# Fitting a minibinder to an AfsR/SARP family regulator

Target, a bacterial AfsR/SARP family transcriptional regulator: MLQAEVDLPGVRLTAAKSLEGHELTLEEIGTLSEDVLPGWHEEWATRAQDAFRLLRVQALEAACRSMAAAGHHDLAAQAGLAALAAEPLRESAADALICAHLLQGNRYEALRCYQEFARHLKDELGVRPDPALSERFDAIASSKAEQNGGEIPMSQTAEIEHLRGETVRDSRLPGR

Starting binder, 64 residues: SLKARIARKYDELVRLNRDKPGFDEFMSRIDEAIEEIFERFGSGSPIALFQVIVILEAAIEDSR

Predicted starting complex, target first:
């Protein structure tokens, strides 16, 4: 992880404060996902593009968390997806998106996001997600009956158990 | 304010470069970049102000 996310507290705080209390539109999420000054080749412009790439991921991740907490679930998911698109192996962005889906009550999408991130991490680096994220996945998968509060669609239940069976390293999945 | 910070960064950039060859051309490109951002998003946009600050800070760093 680059020290840039903590090396310049003034710059990082300014990015967060610039977006603090401001709900991002879908258009603004798209703007943060694009390079600044595309096609400019001066060294200062290239340096700005590089700095913006680092800062925008932090801004999108923070926006994902704050909009999810405020109940803007679709926008939160879009910000989290944009952060992951910019840095696909960034575990904190994956966690932000998973949390946004959980706050929306969308357990299936949270499990799907985890599995896609875990697969990408394995394919690129040959490692598993950190235990903190893996434990969150296990908690999601094992609490499905409590989350549904009543009727559980049989296809959703079976699909969740199938997904859990494909990614769990221990063999303590519930019987079919 | 973000606008006040931009003004101070711009003045610092001028001070760092006014005695260098190519100063007018360099500042013309900086002005063009800022104008492009403000034309696209508006000078009141927090995202536009954020982009301009990043540009000015990168230019200052490149000027040292």
């Amino acid at each position: 992880m680059l020290q840039a996310e903590v090396d310049l507290p003034g710059v990082r705080l300014t990015a967060a404060k610039s977006l603090e209390g401001h709900e991002l539109t879908l258009e603004e999420i798209g703007t943060l996902s694009e390079d600044v000054l595309p096609g400019w080749h001066e060294e200062w412009a290239t340096r700005a593009q590089d700095a913006f790439r680092l800062l925008r991921v932090q801004a999108l991740e923070a926006a994902c968390r704050s909009m999810a907490a405020a109940g803007h679930h679709d926008l939160a998911a879009q910000a989290g997806l944009a952060a992951l698109a910019a840095e696909p192996l960034r575990e904190s962005a994956a966690d932000a998106l998973i949390c946004a889906h959980l706050l929306q009550g969308n357990r299936y999408e949270a499990l799907r996001c985890y599995q896609e991130f875990a697969r990408h991490l394995k394919d690129e680096l040959g490692v598993r997600p950190d235990p903190a994220l893996s434990e969150r996945f296990d908690a999601i998968a094992s609490s499905k009956a409590e989350q549904n509060g009543g009727e559980i669609p049989m296809s959703q239940t079976a699909e969740i158990e199938h997904l859990r069976g494909e990614t769990v390293r221990d063999s303590r999945l519930p019987g079919r | 304010s973000l606008k006040a910070r931009i003004a101070r960064k711009y003045d610092e950039l001028v001070r760092l470069n006014r005695d260098k060859p190519g100063f007018d051309e360099f500042m013309s490109r900086i002005d063009e970049a800022i104008e492009e951002i403000f034309e696209r998003f508006g000078s009141g946009s927090p995202i536009a102000l954020f982009q301009v600050i990043v540009i000015l800070e990168a230019a200052i760093e490149d000027s040292r």

The site on the target is largely helical, with a loop running through Glu34, Val36, Leu37 and Trp40. It offers nonpolar surface at Leu37, Trp40, Trp44, Ala48 and Phe52, along with polar groups at Glu28, Thr31, Glu34, Glu42, Glu43 and Arg47. The binder meets it with its second and third helices.

All structures and binding outcomes here come from computation, not measurement. Each variant is built on the running best, initially the starting binder. Residues belong to the binder unless assigned to the target.

## Around target Thr31 and Glu34

The first variant is R40W+E61D. Arg40 forms a salt bridge with target Glu34, and Glu61 lies against target Arg47. The variant is predicted to bind far more weakly than the running best. Trp40 rests on target Thr31 and Glu34, Asp61 scarcely reaches target Arg47, and the binder shifts. Losing a charge pair and shortening an acidic side chain could both contribute.

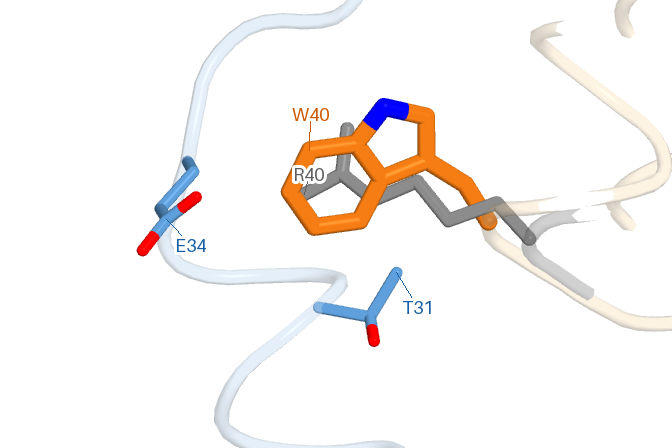
R40W near target Thr31 and Glu34, with the old binder laid onto the new pose, the old side chain gray, the new one orange and target residues blue. Here and below, any dashes link polar atoms that lie close in one sampled model; the discussion ignores those that don't recur across predictions.

In K3R+R40K+S45N+I55V, Lys3 and Ser45 start without steady target contacts, Arg40 pairs with target Glu34, and Ile55 sits on target Leu37 and Trp44. These mutations are expected to raise affinity greatly, and all are carried forward. Arg3 stays out of the interface, Lys40 keeps the salt bridge, and Asn45 hydrogen-bonds to target Thr31. Val55 retains the isoleucine's partners and adds target Ala48. A longer polar reach at 45 and less bulk at 55 may let the helices seat better, though their shares cannot be separated.

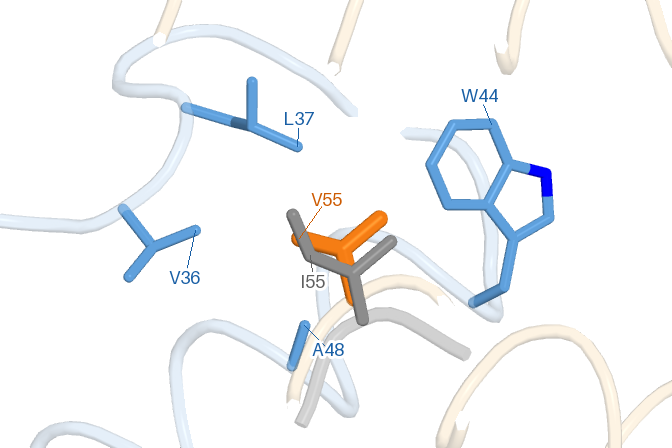
I55V among target Val36, Leu37, Trp44 and Ala48.

R5E+N45S replaces Arg5, which grazes target Val11, and Asn45, the partner of target Thr31. Introduced into the binder, the pair lowers predicted affinity. Glu5 only brushes target Thr14, while Ser45 loses steady contact. Serine is probably too short to make the hydrogen bond, although the charge reversal at 5 may also matter.

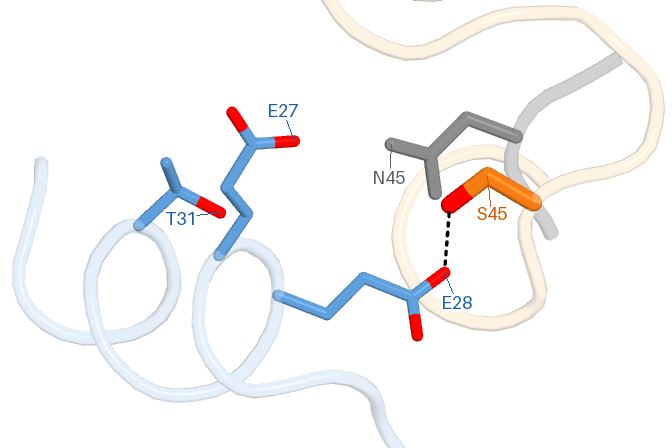
N45S near target Glu27, Glu28 and Thr31.

## Along the third helix and its neighbors

P46E+F50I changes Pro46, in slight contact with target Glu28, and Phe50, which leans on target Ala15. Carrying both, the design is predicted to be a stronger binder, and it becomes the running best. Glu46 lies near the like charge of target Glu28, and Ile50 only skims target Leu55, so the new side chains' contacts do not explain the gain. It may be indirect: Arg29 now packs against target Glu42 and Trp44, and Asn45 against target Thr31.

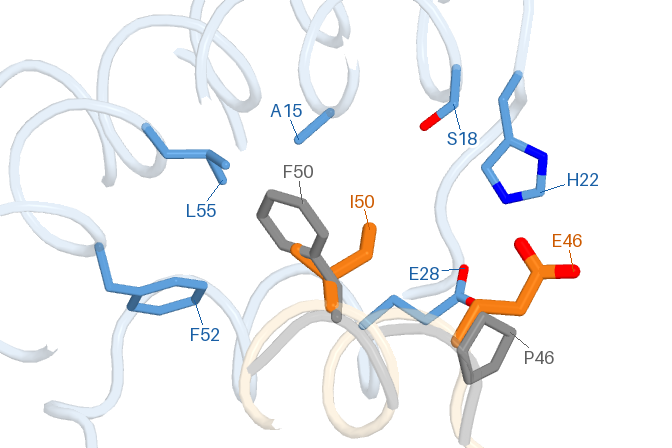
F50I and P46E with target Ala15, Glu28, Phe52 and Leu55.

Next comes E36F+I37W+V54I+E61T. Glu36 and Ile37 both touch target Leu37, and Glu36 also hydrogen-bonds to target Trp40. Val54 covers target Ala48, and Glu61 pairs with target Arg47. The variant is modelled as binding far more weakly. Phe36 moves to target Pro38, Trp37 meets target Val36, and Ile54 extends to target Phe52 and Leu55. The binder shifts, losing the salt bridge at 61 and the hydrogen bonds at 36 and 45. The added nonpolar bulk seems a poor exchange for these polar links.

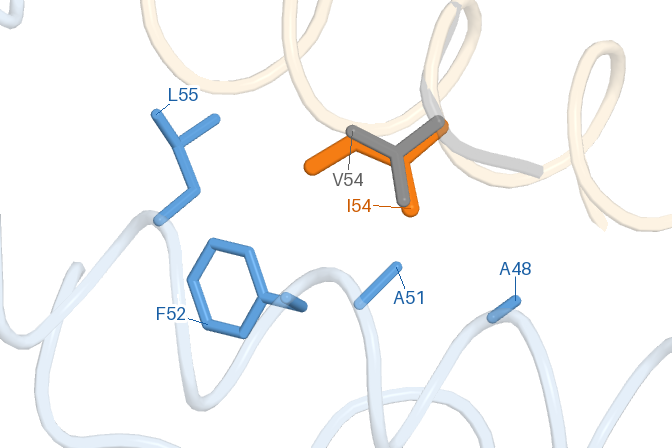
V54I with target Ala48, Ala51, Phe52 and Leu55, with the old binder laid onto the new pose.

E36K+A48E+V55A+D62S alters Glu36 at the target loop, Ala48 at the edge of target Thr31, Val55 on target Leu37 and Trp44, and Asp62, which pairs with target Arg47. The set is expected to lower affinity sharply. No reliable bound arrangement emerges, so new contacts cannot be read. Alanine may underfill the space at 55, and serine cannot preserve a salt bridge.

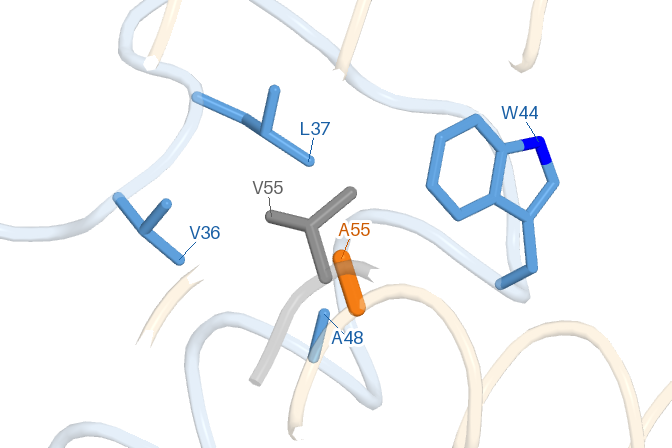
V55A among target Val36, Leu37, Trp44 and Ala48.

N45L+V54Y replaces the residues facing target Thr31 and Ala48, respectively. Together they leave predicted affinity badly compromised. Leu45 cannot hydrogen-bond through its side chain and hardly meets target Thr31. Tyr54 lies on target Ala51, Phe52 and Leu55, and the binder moves. Both enlargements at 54 accompany a shift, suggesting limited room there.

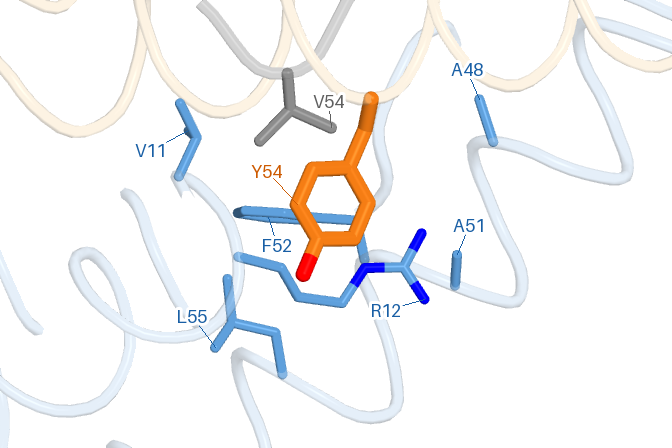
V54Y near target Ala48, Ala51, Phe52 and Leu55.

## Around target Trp44 and Arg47

In I30Y+I37V, the original isoleucines contact target Trp44 and Leu37, respectively. With these mutations, the design is predicted to be a much weaker binder. Tyr30 still meets target Trp44, but Phe26 and Arg29 lose their packing on it as the binder shifts. Val37 makes no steady contact. The likely reading is too much bulk at 30, too little reach at 37, or both.

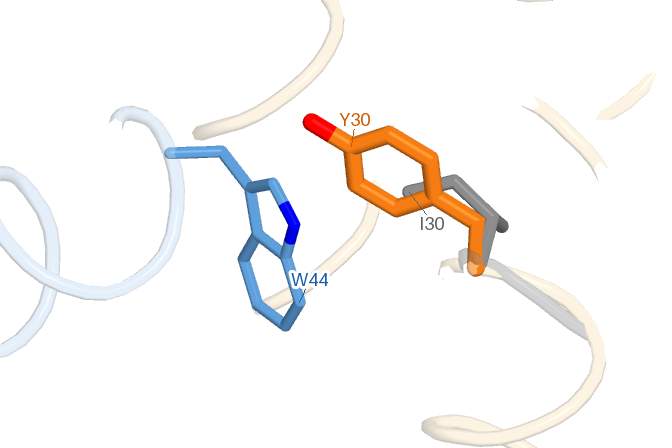
I30Y beside target Trp44, with the old binder laid onto the new pose.

R5H+R29V+Q51N+E61F changes Arg5, now without steady contact, and Gln51, which lies on target Val36 and Phe52. It also replaces Arg29 and Glu61, the salt-bridge partners of target Glu42 and Arg47. The variant is computed to bind far more weakly, and its placement is uncertain. Removing charge pairs while shortening residue 51 plausibly leaves too little to hold it.

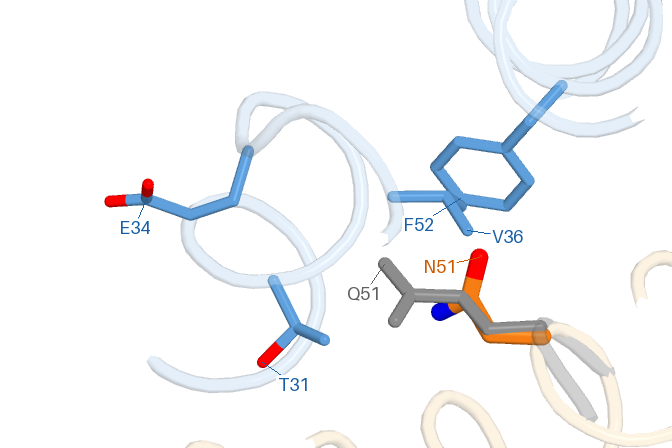
Q51N near target Thr31, Glu34, Val36 and Phe52, with the variant laid onto the earlier design's pose.

In E46M+Q51E+A59I+D62N, Glu46 starts near target Glu28, and Gln51 on target Val36 and Phe52. Ala59 and Asp62 touch target Trp44, with Asp62 also near target Glu43 and paired with target Arg47. A large drop in affinity is expected. Met46 reaches target Leu19 and His22, Glu51 keeps its neighbors, and Ile59 and Asn62 remain on target Trp44, but the binder shifts. Relief from like charges apparently cannot offset some combination of the lost salt bridge, crowding at 59 and a charge against nonpolar surface at 51.

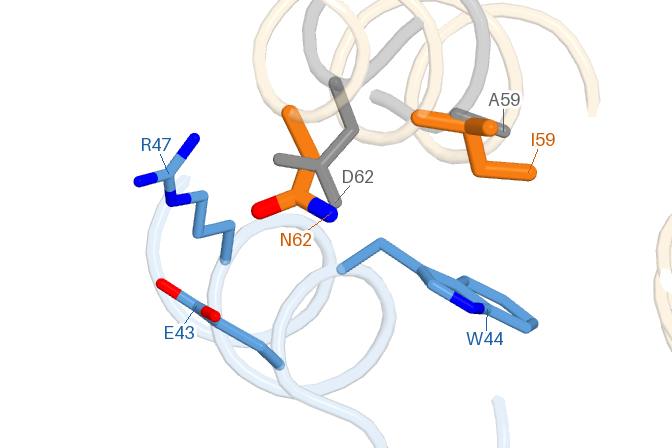
D62N and A59I beside target Glu43, Trp44 and Arg47.

E57F+A58Y replaces Glu57, on target Val11, and Ala58, nestled among target Trp44, Arg47 and Ala48. Introducing these rings greatly reduces predicted affinity. The model finds no dependable placement. A tyrosine probably cannot fit the close approach that alanine allows at 58.

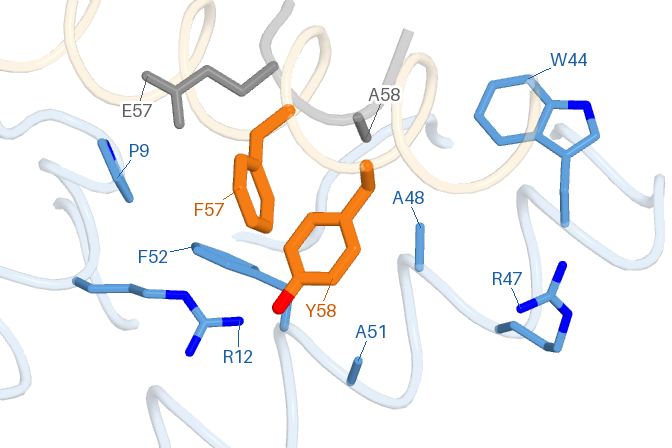
A58Y and E57F near target Arg12, Trp44, Arg47 and Ala48.

F26M+E61Y changes Phe26, on target Trp44, and Glu61, paired with target Arg47. Carrying both, the design is predicted to bind about as well as the running best, which is retained. Met26 makes no steady contact, while Tyr61 lies against target Leu8 and Arg47. Its ring may compensate for the lost interactions. Neither Phe26 nor the salt bridge at 61 appears indispensable.

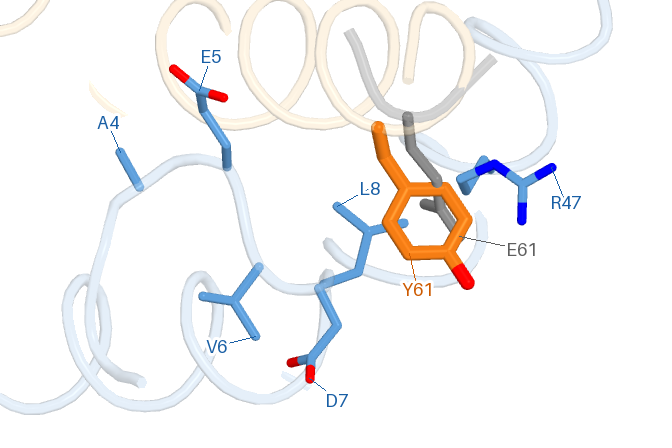
E61Y near target Asp7, Leu8 and Arg47.

## The target loop and the surrounding surface

R29N+I37Y+A59L+R64Q replaces Arg29, which spans target Trp40, Glu42 and Trp44, Ile37 on target Leu37, Ala59 on target Trp44, and Arg64, which has no steady partner. The variant is predicted to bind far more weakly, with no trustworthy model of the complex. Asparagine lacks arginine's charge and reach, and the larger residues at 37 and 59 may crowd the interface.

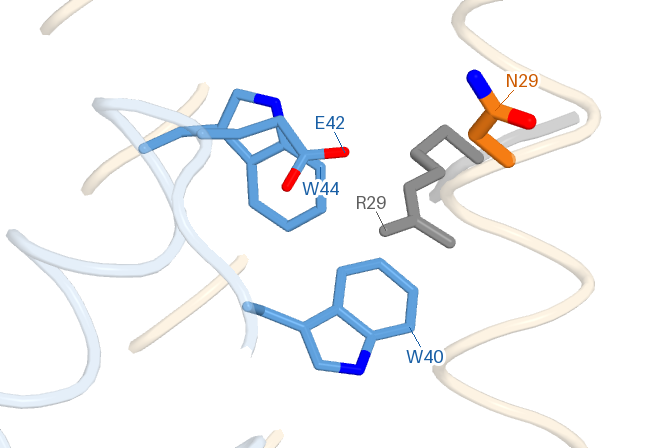
R29N near target Trp40, Glu42 and Trp44, with the variant laid onto the earlier design's pose.

E36F+I37Y changes the neighbors that contact target Leu37 and, through Glu36, target Trp40. The pair is expected to lower affinity greatly. Tyr37 packs against target Val36 and Leu37 and hydrogen-bonds to the latter's backbone. However, Phe36 has no steady partner, and Asn45 loses its bond to target Thr31. The new hydrogen bond seemingly does not repay these losses.

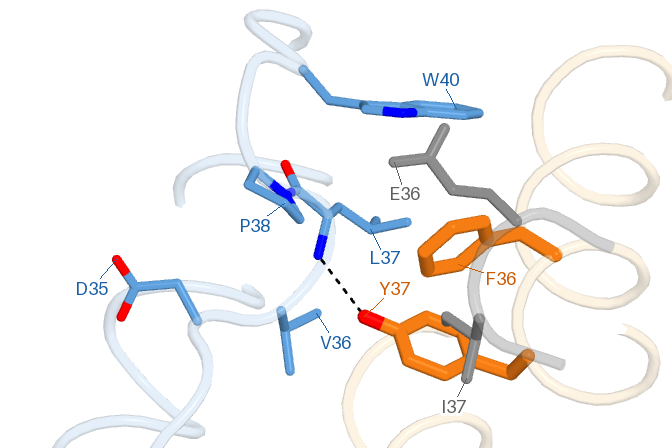
I37Y and E36F beside target Val36, Leu37, Pro38 and Trp40.

I30T+E36M+E57Y+A58G alters Ile30 and Ala58, both on target Trp44, Glu36 at the target loop, and Glu57 on target Val11. The resulting affinity is predicted to be lower. Tyr57 spreads over target Val6, Leu8 and Val11, and the Gly58 backbone hydrogen-bonds to target Arg47. Met36 touches target Trp40 without a hydrogen bond, while Thr30 and Gly58 give up nearly all their packing on target Trp44. Gains at the edge probably cannot replace contact at the center.

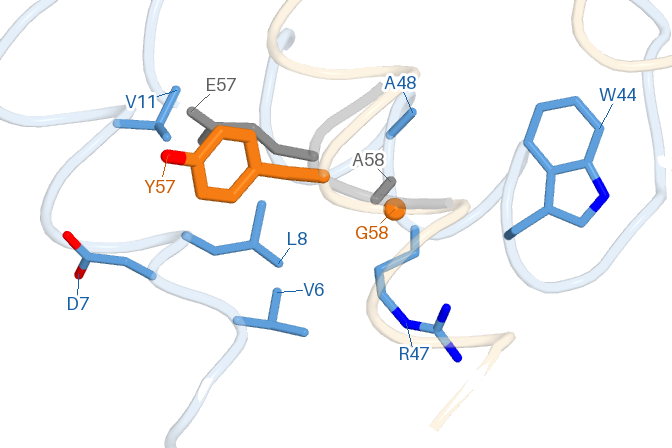
E57Y and A58G with target Val6, Leu8, Val11, Trp44 and Arg47.

K40R+F41K+N45S+V55I restores three starting residues and replaces Phe41. Beforehand, Lys40 pairs with target Glu34, Phe41 covers target Thr31 and Glu34, Asn45 bonds to target Thr31, and Val55 meets target Leu37 and Trp44. Carrying this set, the design is predicted to be a weaker binder. Arg40 and Lys41 both pair with target Glu34, and Ile55 keeps the valine's partners, but Ser45 loses contact and the binder shifts. The extra charge pair seems not to make up for the lost ring, lost hydrogen bond or added bulk.

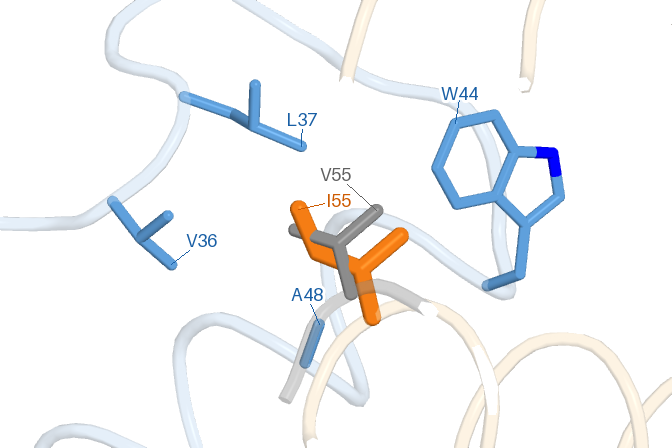
V55I among target Val36, Leu37, Trp44 and Ala48.

## What the target asks of a binder

The best design carries K3R+R40K+S45N+P46E+F50I+I55V. It has a confidently modelled interface and is predicted to bind far more strongly than the starting binder.

Final binder: SLRARIARKYDELVRLNRDKPGFDEFMSRIDEAIEEIFEKFGSGNEIALIQVIVVLEAAIEDSR

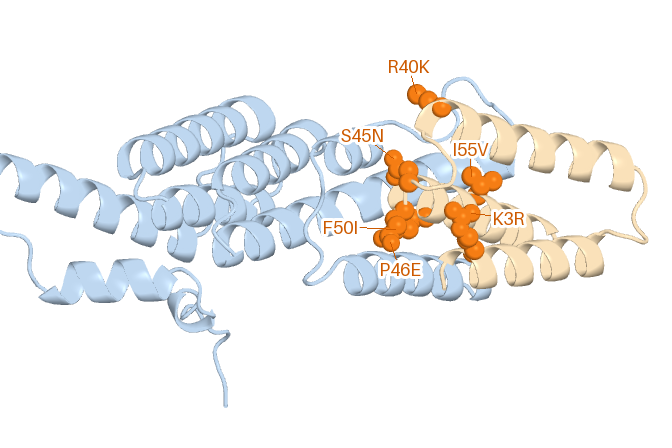
The final complex, with the target pale blue, the binder pale orange and side chains that differ from the start shown as orange spheres.

Every variant combines mutations, so preferences at single positions remain inferences. The predictions favor compact nonpolar side chains over target Leu37, Trp44 and Ala48: isoleucine at 30 and 37, valine at 54 and 55, and alanine at 58 and 59. Ala33, never varied, also sits in this core, while Ile47 and Gln51 cover target Phe52.

Around the core, they favor polar side chains with enough reach to meet a partner. Arg29 pairs with target Glu42, Lys40 with target Glu34, and Asp62 with target Arg47, while Glu36 and Asn45 hydrogen-bond to target Trp40 and Thr31. Positions 26 and 61 appear more flexible, accepting methionine and tyrosine together.

The changes to avoid, on these predictions, are aromatic rings at 30, 36, 37, 40, 54 or 58, larger side chains at 59, and trimming residues until they no longer reach the target. Extra contacts seem to count for little when they disturb the fit around target Trp44 or sacrifice the polar links around it.